Interviewer: What is the target, and what do we start from?

Designer: It is a putative pre-16S rRNA nuclease from Shuttleworthia, possibly just one domain of it. The binder is a 94-residue helical minibinder.

Interviewer: Here are both sequences.
Target: MTKPRLADHIMALDYGAKTVGVACTDSLGLTAQAVETVWRKRENKLRKTLARIDQIARDREIRLILVGLPVNMDDSEGERAGMARDFADQVAQRTGIAVEMYDERLSTIEADEILGKSGVPVGKRKRHLDELSAQLILERYLEDLRQ
Starting binder: QLRRLKATNRSLKIAQRLYTVLYYLMKHNGETGEEDKEAAEEFQRLVIELFMSTDPSKRRKLKSQAKAIVRKLLPHFNGDVYRYLMRELDRADQ

Predicted complex (target, then binder):
């Protein structure tokens, strides 16, 4: 795969225990947009989740997929990081699209602050946090590409 | 070229935040029909272009168009979100 460019369509995934937050670049490949949260009944039952991710990636002509890597604050990687890497391997196998891990030590406070500014009450924020976290991952990646 | 890229990053970050706040306001209120989503996306494009333009006349027109979209969606805003969006659009005109 050639190196990603600013106009390429990129997807970011925030891998969670029973959810995956999905964000994609806009139609011009310039900004990050939250798309959806994909739910599953059991943590280890990924078939339908991977099928949905593959569908979104095809519909949006995605050329690169980012998967958040949950690194501990001391730079070490725990069990969640290993599970995210395993998930990323399965995404690559299912979609045939190149997958990169991206350090996601993004603040839940930042996502929560954005939802607060949007008028979303505290008790209603959980439903949006996964997709917004994926959006923030993608935003930072795009910023890095423009440096 | 480096100045243009740095200005583009700042413009995209601000546009991204304004779009995100508008979008989640609409989504939380259950009013995210295709027409409303298109308005939010048009708002984002206008804000990006506003931040990147150096022509004062064009900037005034773009700011007016962006504010019109916010006003069109006003029945779905609380006053705090409306004031936040209008303030940020005014600061973007700097």
């Amino acid at each position: 795969m050639t190196k990603p460019r600013l106009a390429d369509h990129i997807m970011a995934l925030d891998y969670g225990a029973k959810t995956v937050g999905v964000a994609c670049t806009d139609s011009l490949g310039l900004t990050a947009q939250a798309v959806e949260t994909v739910w599953r009944k059991r943590e280890n039952k990924l078939r339908k989740t991977l099928a949905r991710i593959d569908q979104i990636a095809r519909d949006r002509e995605i050329r690169l997929i980012l998967v958040g890597l949950p690194v501990n604050m001391d730079d070490s990687e725990g069990e969640r990081a290993g599970m995210a890497r395993d998930f990323a391997d399965q995404v690559a196998q299912r979609t045939g699209i190149a997958v990169e891990m991206y350090d996601e030590r993004l603040s839940t406070i930042e996502a929560d602050e954005i939802l607060g500014k949007s008028g979303v009450p505290v008790g209603k924020r959980k439903r949006h946090l996964d997709e917004l976290s994926a959006q923030l991952i993608l935003e930072r990646y795009l910023e890095d590409l423009r440096q | 070229q480096l100045r243009r890229l740095k200005a583009t990053n700042r413009s995209l970050k601000i546009a991204q935040r304004l779009y995100t706040v508008l979008y989640y306001l609409m989504k939380h209120n259950g009013e995210t029909g295709e027409e409303d989503k298109e308005a939010a996306e048009e708002f984002q494009r206008l804000v990006i272009e506003l931040f990147m333009s150096t022509d004062p006349s064009k900037r005034r027109k773009l700011k007016s168009q962006a504010k019109a979209i916010v006003r069109k969606l006003l029945p779905h805003f609380n006053g705090d979100v409306y004031r936040y969006l209008m303030r940020e659009l005014d600061r973007a005109d700097q």

Which part of the target does the binder cover?

Designer: It covers a groove between two kinds of surface. On one side are target helices carrying Glu110, Ile114, Leu115, His128, Glu131, Gln135, Glu139, Glu143 and Arg146. On the other are a loop and strand running through Thr31, Ala32 and Gln33. Binder helix 1 makes most of the contacts, and helix 2 reaches the loop. Every structure and every binding effect we discuss is computed, not measured.

Interviewer: The first design is K13R+Q44N. How do these substitutions alter the interaction?

Designer: In the parent sequence, Lys13 on helix 1 forms a salt bridge with target Glu143. Gln44 on helix 2 hydrogen-bonds to Thr31 and Gln33. The interaction is predicted to be enhanced, so this design becomes the parent sequence. Arg13 keeps the salt bridge, while Asn44 now hydrogen-bonds to Asp26 and Thr31. The polar partnership with Asp26 may help, but the two substitutions aren't separated.

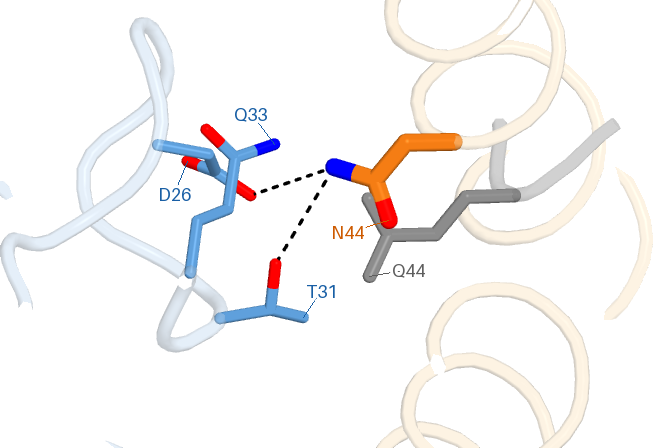
Close-up of Q44N with target residues Asp26, Thr31 and Gln33; the old side chain is gray, the new one orange and the target blue. In every panel, a dashed line is a polar contact in that particular model; the text counts only contacts that most of the models share.

Interviewer: Next is Y23M+N44K+I48S. Does it give better affinity than the parent sequence?

Designer: Tyr23 only grazes Ala34 and Glu131, Asn44 bonds to Asp26 and Thr31, and Ile48 on helix 2 rests against Thr31. No, the predicted affinity is far poorer, and the parent sequence stays. The model finds no arrangement it trusts, so there are no new contacts to read. One likely factor is that Ser48 is too small and polar to replace isoleucine's greasy contact.

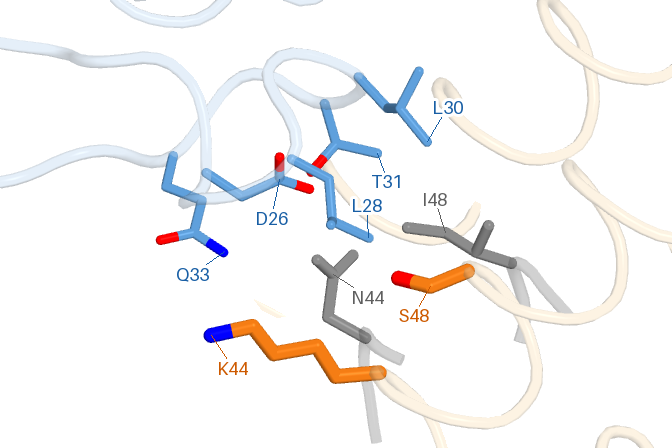
Close-up of N44K and I48S with target residues Asp26, Leu28, Leu30, Thr31 and Gln33.

Interviewer: Does N9F+L12F+Q16I+L25N make a weaker binder?

Designer: All four sit on helix 1. Asn9 hydrogen-bonds to the backbone of Glu143 and to Arg146, and Leu12 lies against Arg146. Gln16 hydrogen-bonds to the backbone of Ala32 and touches Glu139, while Leu25 just brushes Ser118. Yes, much weaker by prediction, so the parent sequence is kept. Again no reliable arrangement emerges. Ile16 has no polar side chain to bond with Ala32, which probably contributes.

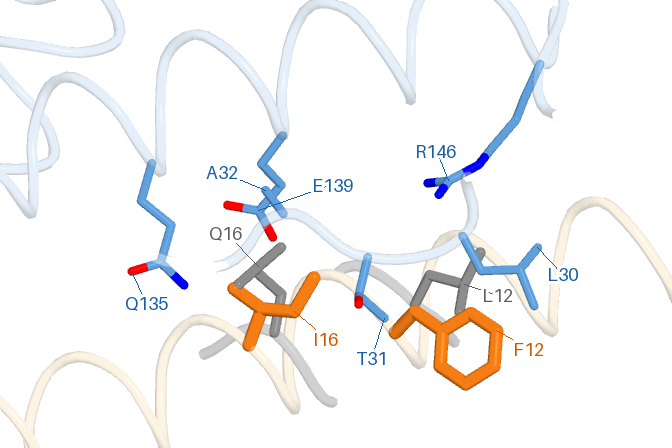
Close-up of L12F and Q16I with target residues Leu30, Thr31, Ala32, Gln135, Glu139 and Arg146.

Interviewer: Is binding impaired by R4L+R17V+H28Y?

Designer: Arg4 has no lasting contact. Arg17 forms salt bridges with Glu110 and Glu139 and lies along Ile114. His28, near the far end of helix 1, sits against Val120, Pro121 and Lys124. Yes, binding is predicted to be severely impaired, and the parent sequence is unchanged. No dependable interface is modelled. Val17 has no charge to offer the two glutamates, a plausible part of the loss.

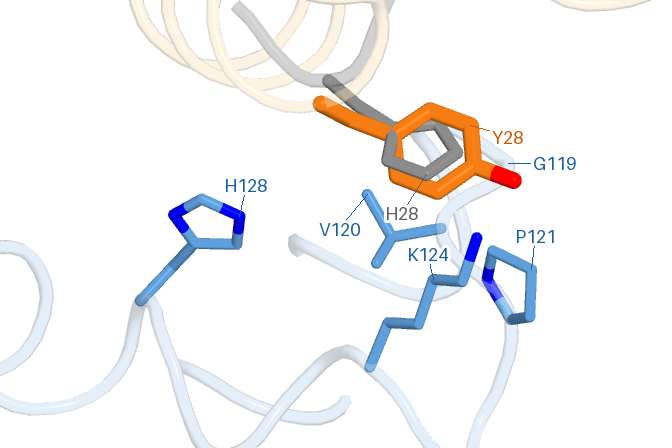
Close-up of H28Y with target residues Gly119, Val120, Pro121, Lys124 and His128.

Interviewer: How would you categorise L12I+R13I+Y23W: affinity-enhancing, reducing or neutral?

Designer: Leu12 lies against Arg146, Arg13 pairs with Glu143, and Tyr23 skims Ala34 and Glu131. It is strongly affinity-reducing by prediction, so we keep the parent sequence. The complex isn't modelled with confidence. Ile13 cannot form a salt bridge with Glu143, which may be one cause among the three.

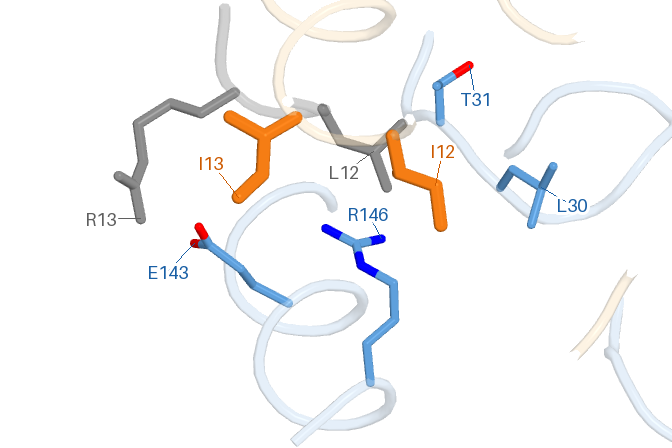
Close-up of L12I and R13I with target residues Leu30, Thr31, Glu143 and Arg146.

Interviewer: Does Q16Y+H28D+R45V+I48T improve complementarity at the interface?

Designer: Gln16 bonds to Ala32's backbone, His28 sits against Val120, Pro121 and Lys124, Arg45 lightly touches Ser27, and Ile48 meets Thr31. No, binding is predicted to worsen greatly, and the parent sequence remains. No trustworthy contacts replace the old ones. Tyr16 is much bulkier than glutamine and may crowd its neighbours, though any of the four could be at fault.

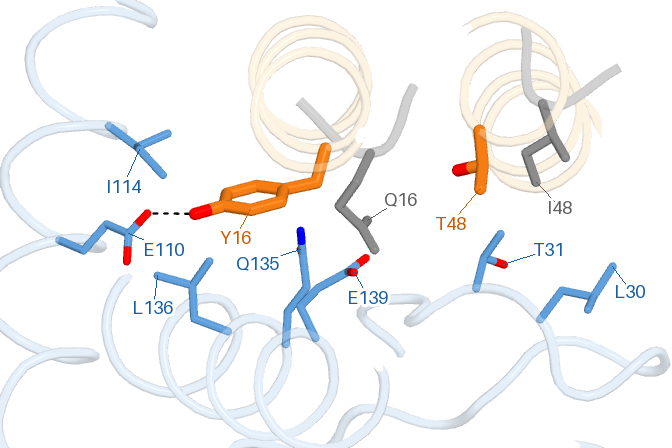
Close-up of Q16Y and I48T with target residues Leu30, Thr31, Glu110, Ile114, Gln135, Leu136 and Glu139.

Interviewer: How does N9Q+L25F+K27L alter the interaction?

Designer: Asn9 bonds to Glu143's backbone and to Arg146, Leu25 grazes Ser118, and Lys27 pairs with Glu131 beside His128. The interaction is predicted to be about unaltered, so the parent sequence stays. Gln9 keeps the bond to Glu143's backbone but loses the one to Arg146. Phe25 still only grazes Ser118, and Leu27 gives up its salt bridge. Binder residues Val21 and Tyr84 now rest against Lys117, which perhaps offsets those losses.

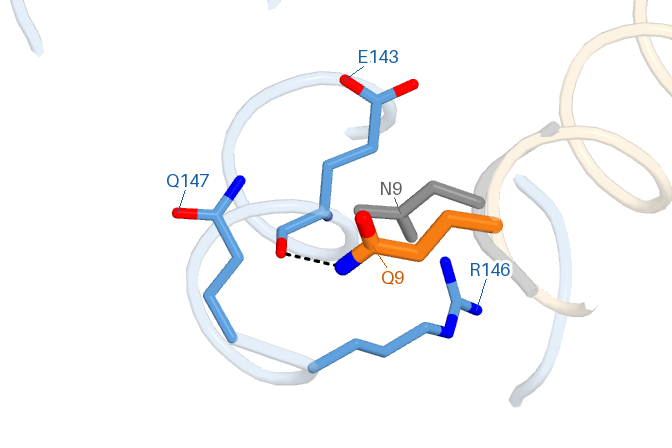
Close-up of N9Q with target residues Glu143, Arg146 and Gln147.

Interviewer: Does L12Y+Y19N+M52R give better affinity?

Designer: Leu12 lies against Arg146, Tyr19 covers Gln33, and Met52 on helix 2 has no stable contact. No, far poorer affinity is predicted, and the parent sequence holds. The model offers no interface it trusts. Asn19 lacks the broad ring that covered Gln33, which may matter here.

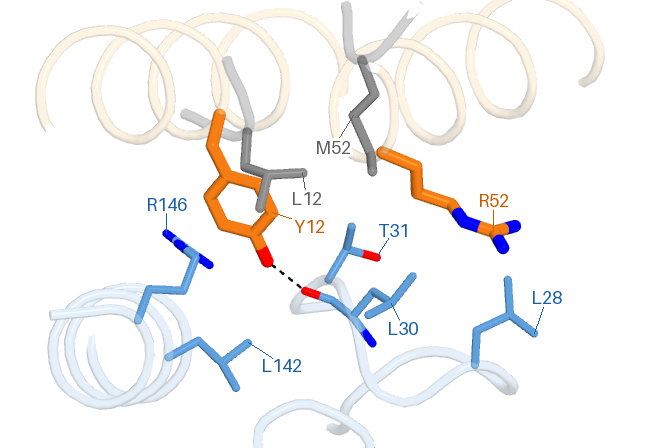
Close-up of L12Y and M52R with target residues Leu28, Leu30, Thr31, Leu142 and Arg146.

Interviewer: Does N9V+L12S+L25E make a weaker binder?

Designer: Asn9 holds Glu143's backbone and Arg146, Leu12 touches Arg146, and Leu25 brushes Ser118. Yes, plainly weaker by prediction, so the parent sequence stays. The binder settles differently: Val9 touches only Arg146, Ser12 moves to Leu30, and Glu25 touches nothing lasting. Thr8, Thr20 and Tyr23 pick up contacts, but Arg17 loses Glu110 and Ile114, and Tyr24 loses His128. Losing Arg17's salt bridge with Glu110 is a likely cost.

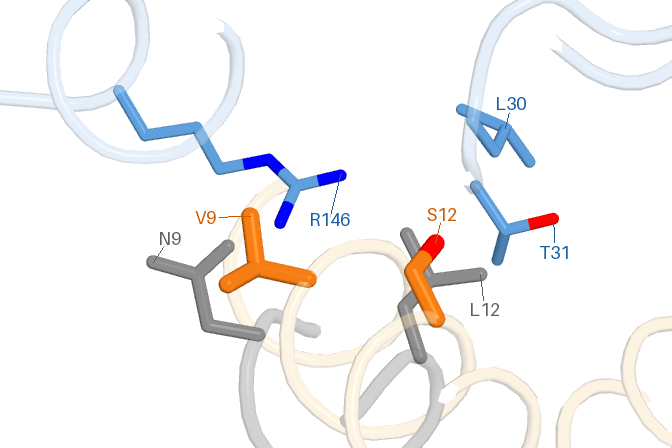
Close-up of N9V and L12S, the old binder laid onto the new pose, with target residues Leu30, Thr31 and Arg146.

Interviewer: Is binding impaired by Y24M+H28D?

Designer: Tyr24 nestles among Leu115, His128, Glu131 and Leu132 and hydrogen-bonds to Glu131. His28 sits against Val120, Pro121 and Lys124. Yes, badly impaired by prediction, and the parent sequence is kept. With no reliable model of the complex, the contacts can't say which substitution is responsible.

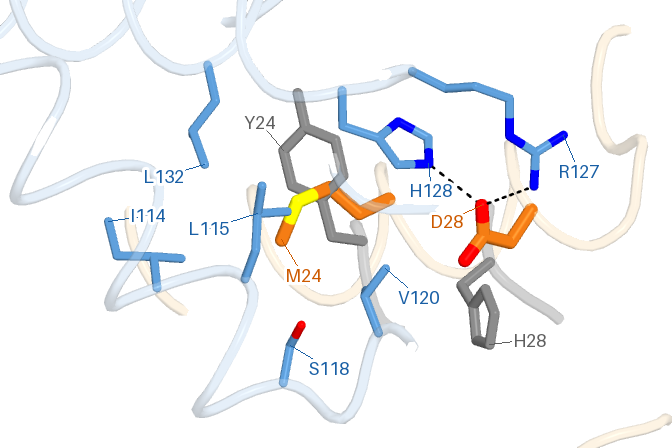
Close-up of Y24M and H28D with target residues Ile114, Leu115, Ser118, Val120, Arg127, His128 and Leu132.

Interviewer: Categorise Y24Q+N44H+M52L.

Designer: Tyr24 has the contacts just described, Asn44 bonds to Asp26 and Thr31, and Met52 has none that last. It is strongly affinity-reducing by prediction, so the parent sequence stands. No firm interface appears. Gln24 is a polar, ringless side chain facing Leu115 and Leu132, probably a poor match.

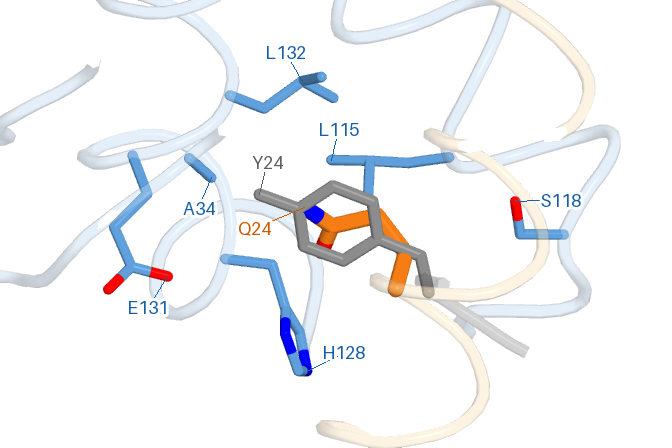
Close-up of Y24Q with target residues Ala34, Leu115, Ser118, His128, Glu131 and Leu132.

Interviewer: Does Q16S+H28F+A40L improve complementarity?

Designer: Gln16 bonds to Ala32's backbone and touches Glu139, His28 sits against Val120, Pro121 and Lys124, and Ala40 on helix 2 contacts nothing lasting. Yes, binding is predicted to improve, and this becomes the parent sequence. Ser16 keeps the bond to Ala32's backbone, adds one to Gln135 and touches Thr31. Phe28 keeps its neighbours and adds His128, while Leu40 stays out of contact. Lys27 loses its salt bridge with Glu131. Serine's small size, with its polarity retained, may suit this tight spot.

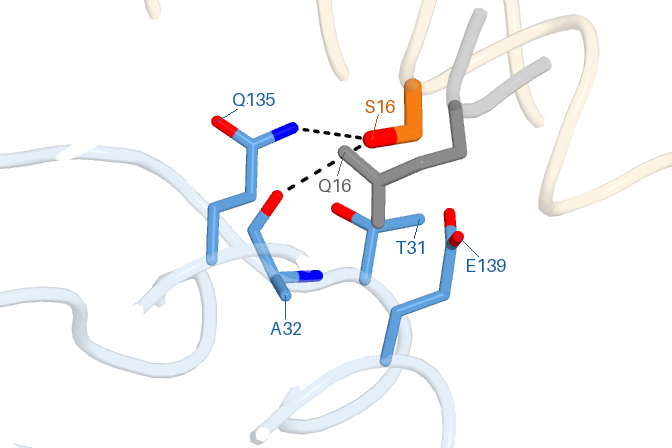
Close-up of Q16S with target residues Thr31, Ala32, Gln135 and Glu139.

Interviewer: How does L5I+Y24M+F28D alter the interaction?

Designer: Leu5, early in helix 1, skims Arg146 and Gln147. Tyr24 contacts Leu115, Ser118, Val120 and His128 and bonds to Glu131. Phe28 covers Val120, Pro121, Lys124 and His128. The interaction is predicted to be enhanced, so this is the new parent sequence. Ile5 rests against Arg146, and Met24 against His128, Glu131 and Leu132. Asp28 forms a salt bridge with Arg127 and hydrogen-bonds to His128, a sensible charge match. Yet Met24 with Asp28 fared badly earlier, before Ser16, Leu40 and Ile5 were present, so the surroundings seem to matter.

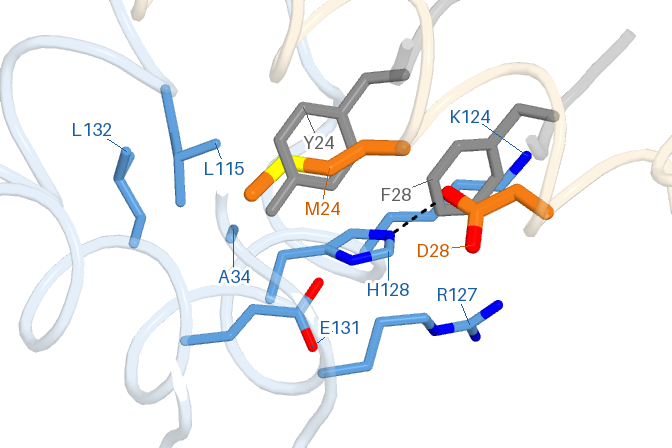
Close-up of Y24M and F28D with target residues Ala34, Leu115, Lys124, Arg127, His128, Glu131 and Leu132.

Interviewer: Does M24Y+D28F+N44R give better affinity?

Designer: Met24 touches His128, Glu131 and Leu132, Asp28 pairs with Arg127, and Asn44 bonds to Asp26. No, far poorer affinity is predicted, and the parent sequence stays. Tyr24 regains its bond to Glu131, Phe28 returns to Val120 and Pro121 but loses Arg127, and Arg44 forms a salt bridge with Asp26. Ser16 also loses its bond to Ala32's backbone. These contacts don't account for so large a drop.

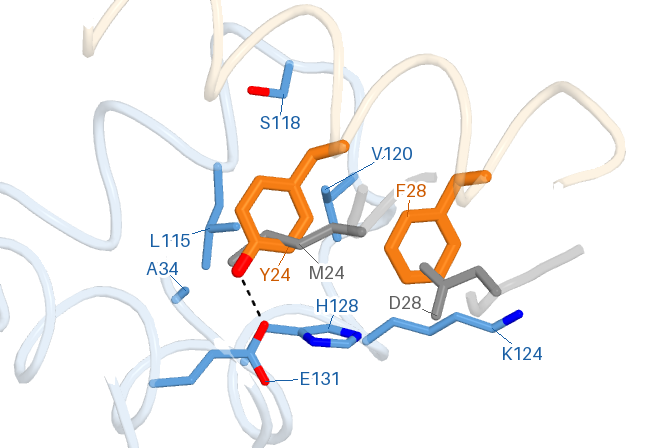
Close-up of M24Y and D28F with target residues Ala34, Leu115, Ser118, Val120, Lys124, His128 and Glu131.

Interviewer: Does S16N+R17L+D28L make a weaker binder?

Designer: Ser16 bonds to Ala32's backbone, Arg17 pairs with Glu110 and Glu139, and Asp28 pairs with Arg127. Yes, far weaker by prediction, so the parent sequence is retained. No credible interface is modelled. Leu17 and Leu28 are uncharged, so both sets of salt bridges become impossible, a likely reason.

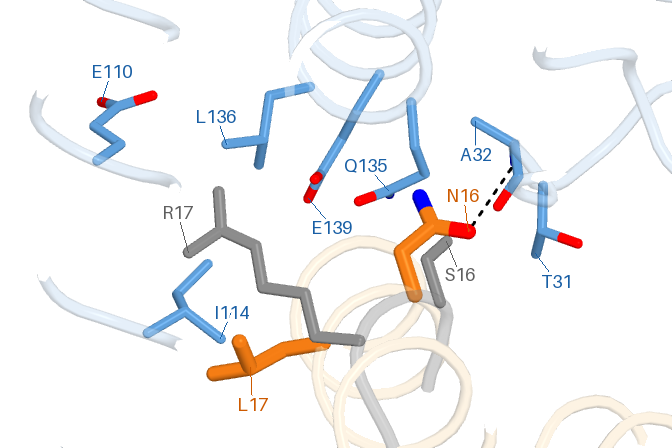
Close-up of S16N and R17L with target residues Thr31, Ala32, Glu110, Ile114, Gln135, Leu136 and Glu139.

Interviewer: Is binding impaired by I14R+L25F+E42R+D90G?

Designer: None of the old residues, on helices 1, 2 and 4, holds a lasting target contact. Not at all; binding is predicted to be enhanced, and this becomes the parent sequence. The new residues make no lasting contact either. Elsewhere, Leu12 and Ser16 now touch Thr31 and Arg13 lies closer along Glu143, while Thr20 loses its bond to Ala34's backbone and Met24 loses Leu132. The contacts don't clearly explain the gain.

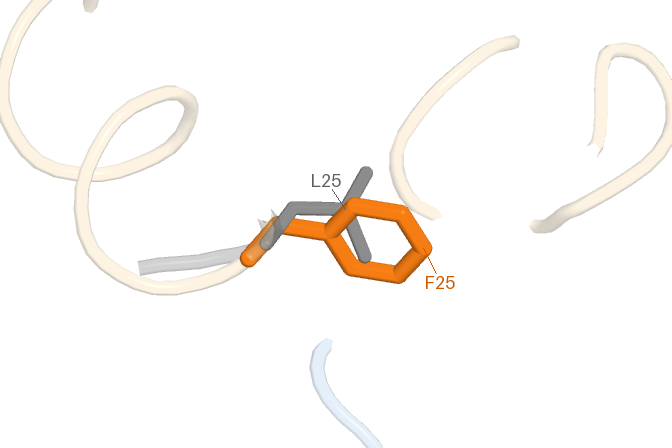
Close-up of L25F, with no target residue close enough to be drawn.

Interviewer: Which design is best overall?

Designer: This last one, predicted to bind far better than the starting design.
Final binder: QLRRIKATNRSLRRASRLYTVLYMFMKDNGETGEEDKEALERFNRLVIELFMSTDPSKRRKLKSQAKAIVRKLLPHFNGDVYRYLMRELGRADQ

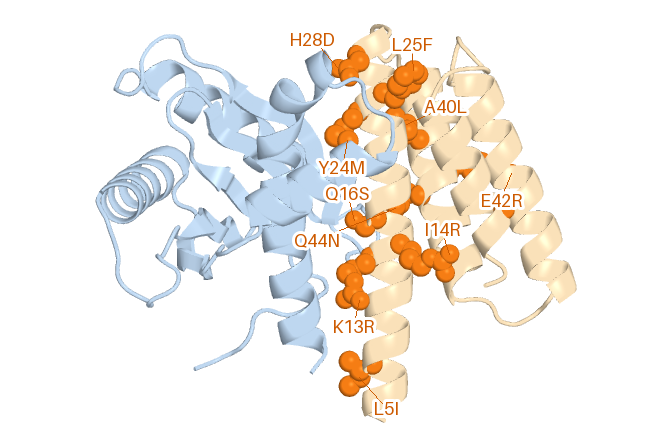
The whole final complex, target pale blue and binder pale orange, with side chains that differ from the start as orange spheres.

Interviewer: So what does this target want from a binder?

Designer: The predictions favor a helix 1 that matches the target's charges. Position 13 wants a positive side chain for Glu143, and position 17 wants arginine for Glu110 and Glu139; designs with uncharged residues there all fare worse. Position 16 favors small, polar serine beside Ala32 and Gln135, while designs with isoleucine, tyrosine or asparagine there do badly.

Position 28 can use aspartate to reach Arg127, but only in the later background. Position 24 accepts tyrosine or methionine, depending on its surroundings, and glutamine looks poor. Leu12, Tyr19 and Tyr23 are best left alone, since every design replacing them loses ground. Position 9 favors asparagine, with glutamine tolerated.

On helix 2, Ile48 supplies a greasy contact to Thr31 and Leu30 that serine and threonine don't seem to replace. Asn44 suits Asp26; designs with lysine, histidine or arginine there fare far worse, even though arginine gains a salt bridge. So avoid judging a substitution by one new contact. Most of these changes came in groups, so each lesson is a lead to test singly, not a proven rule.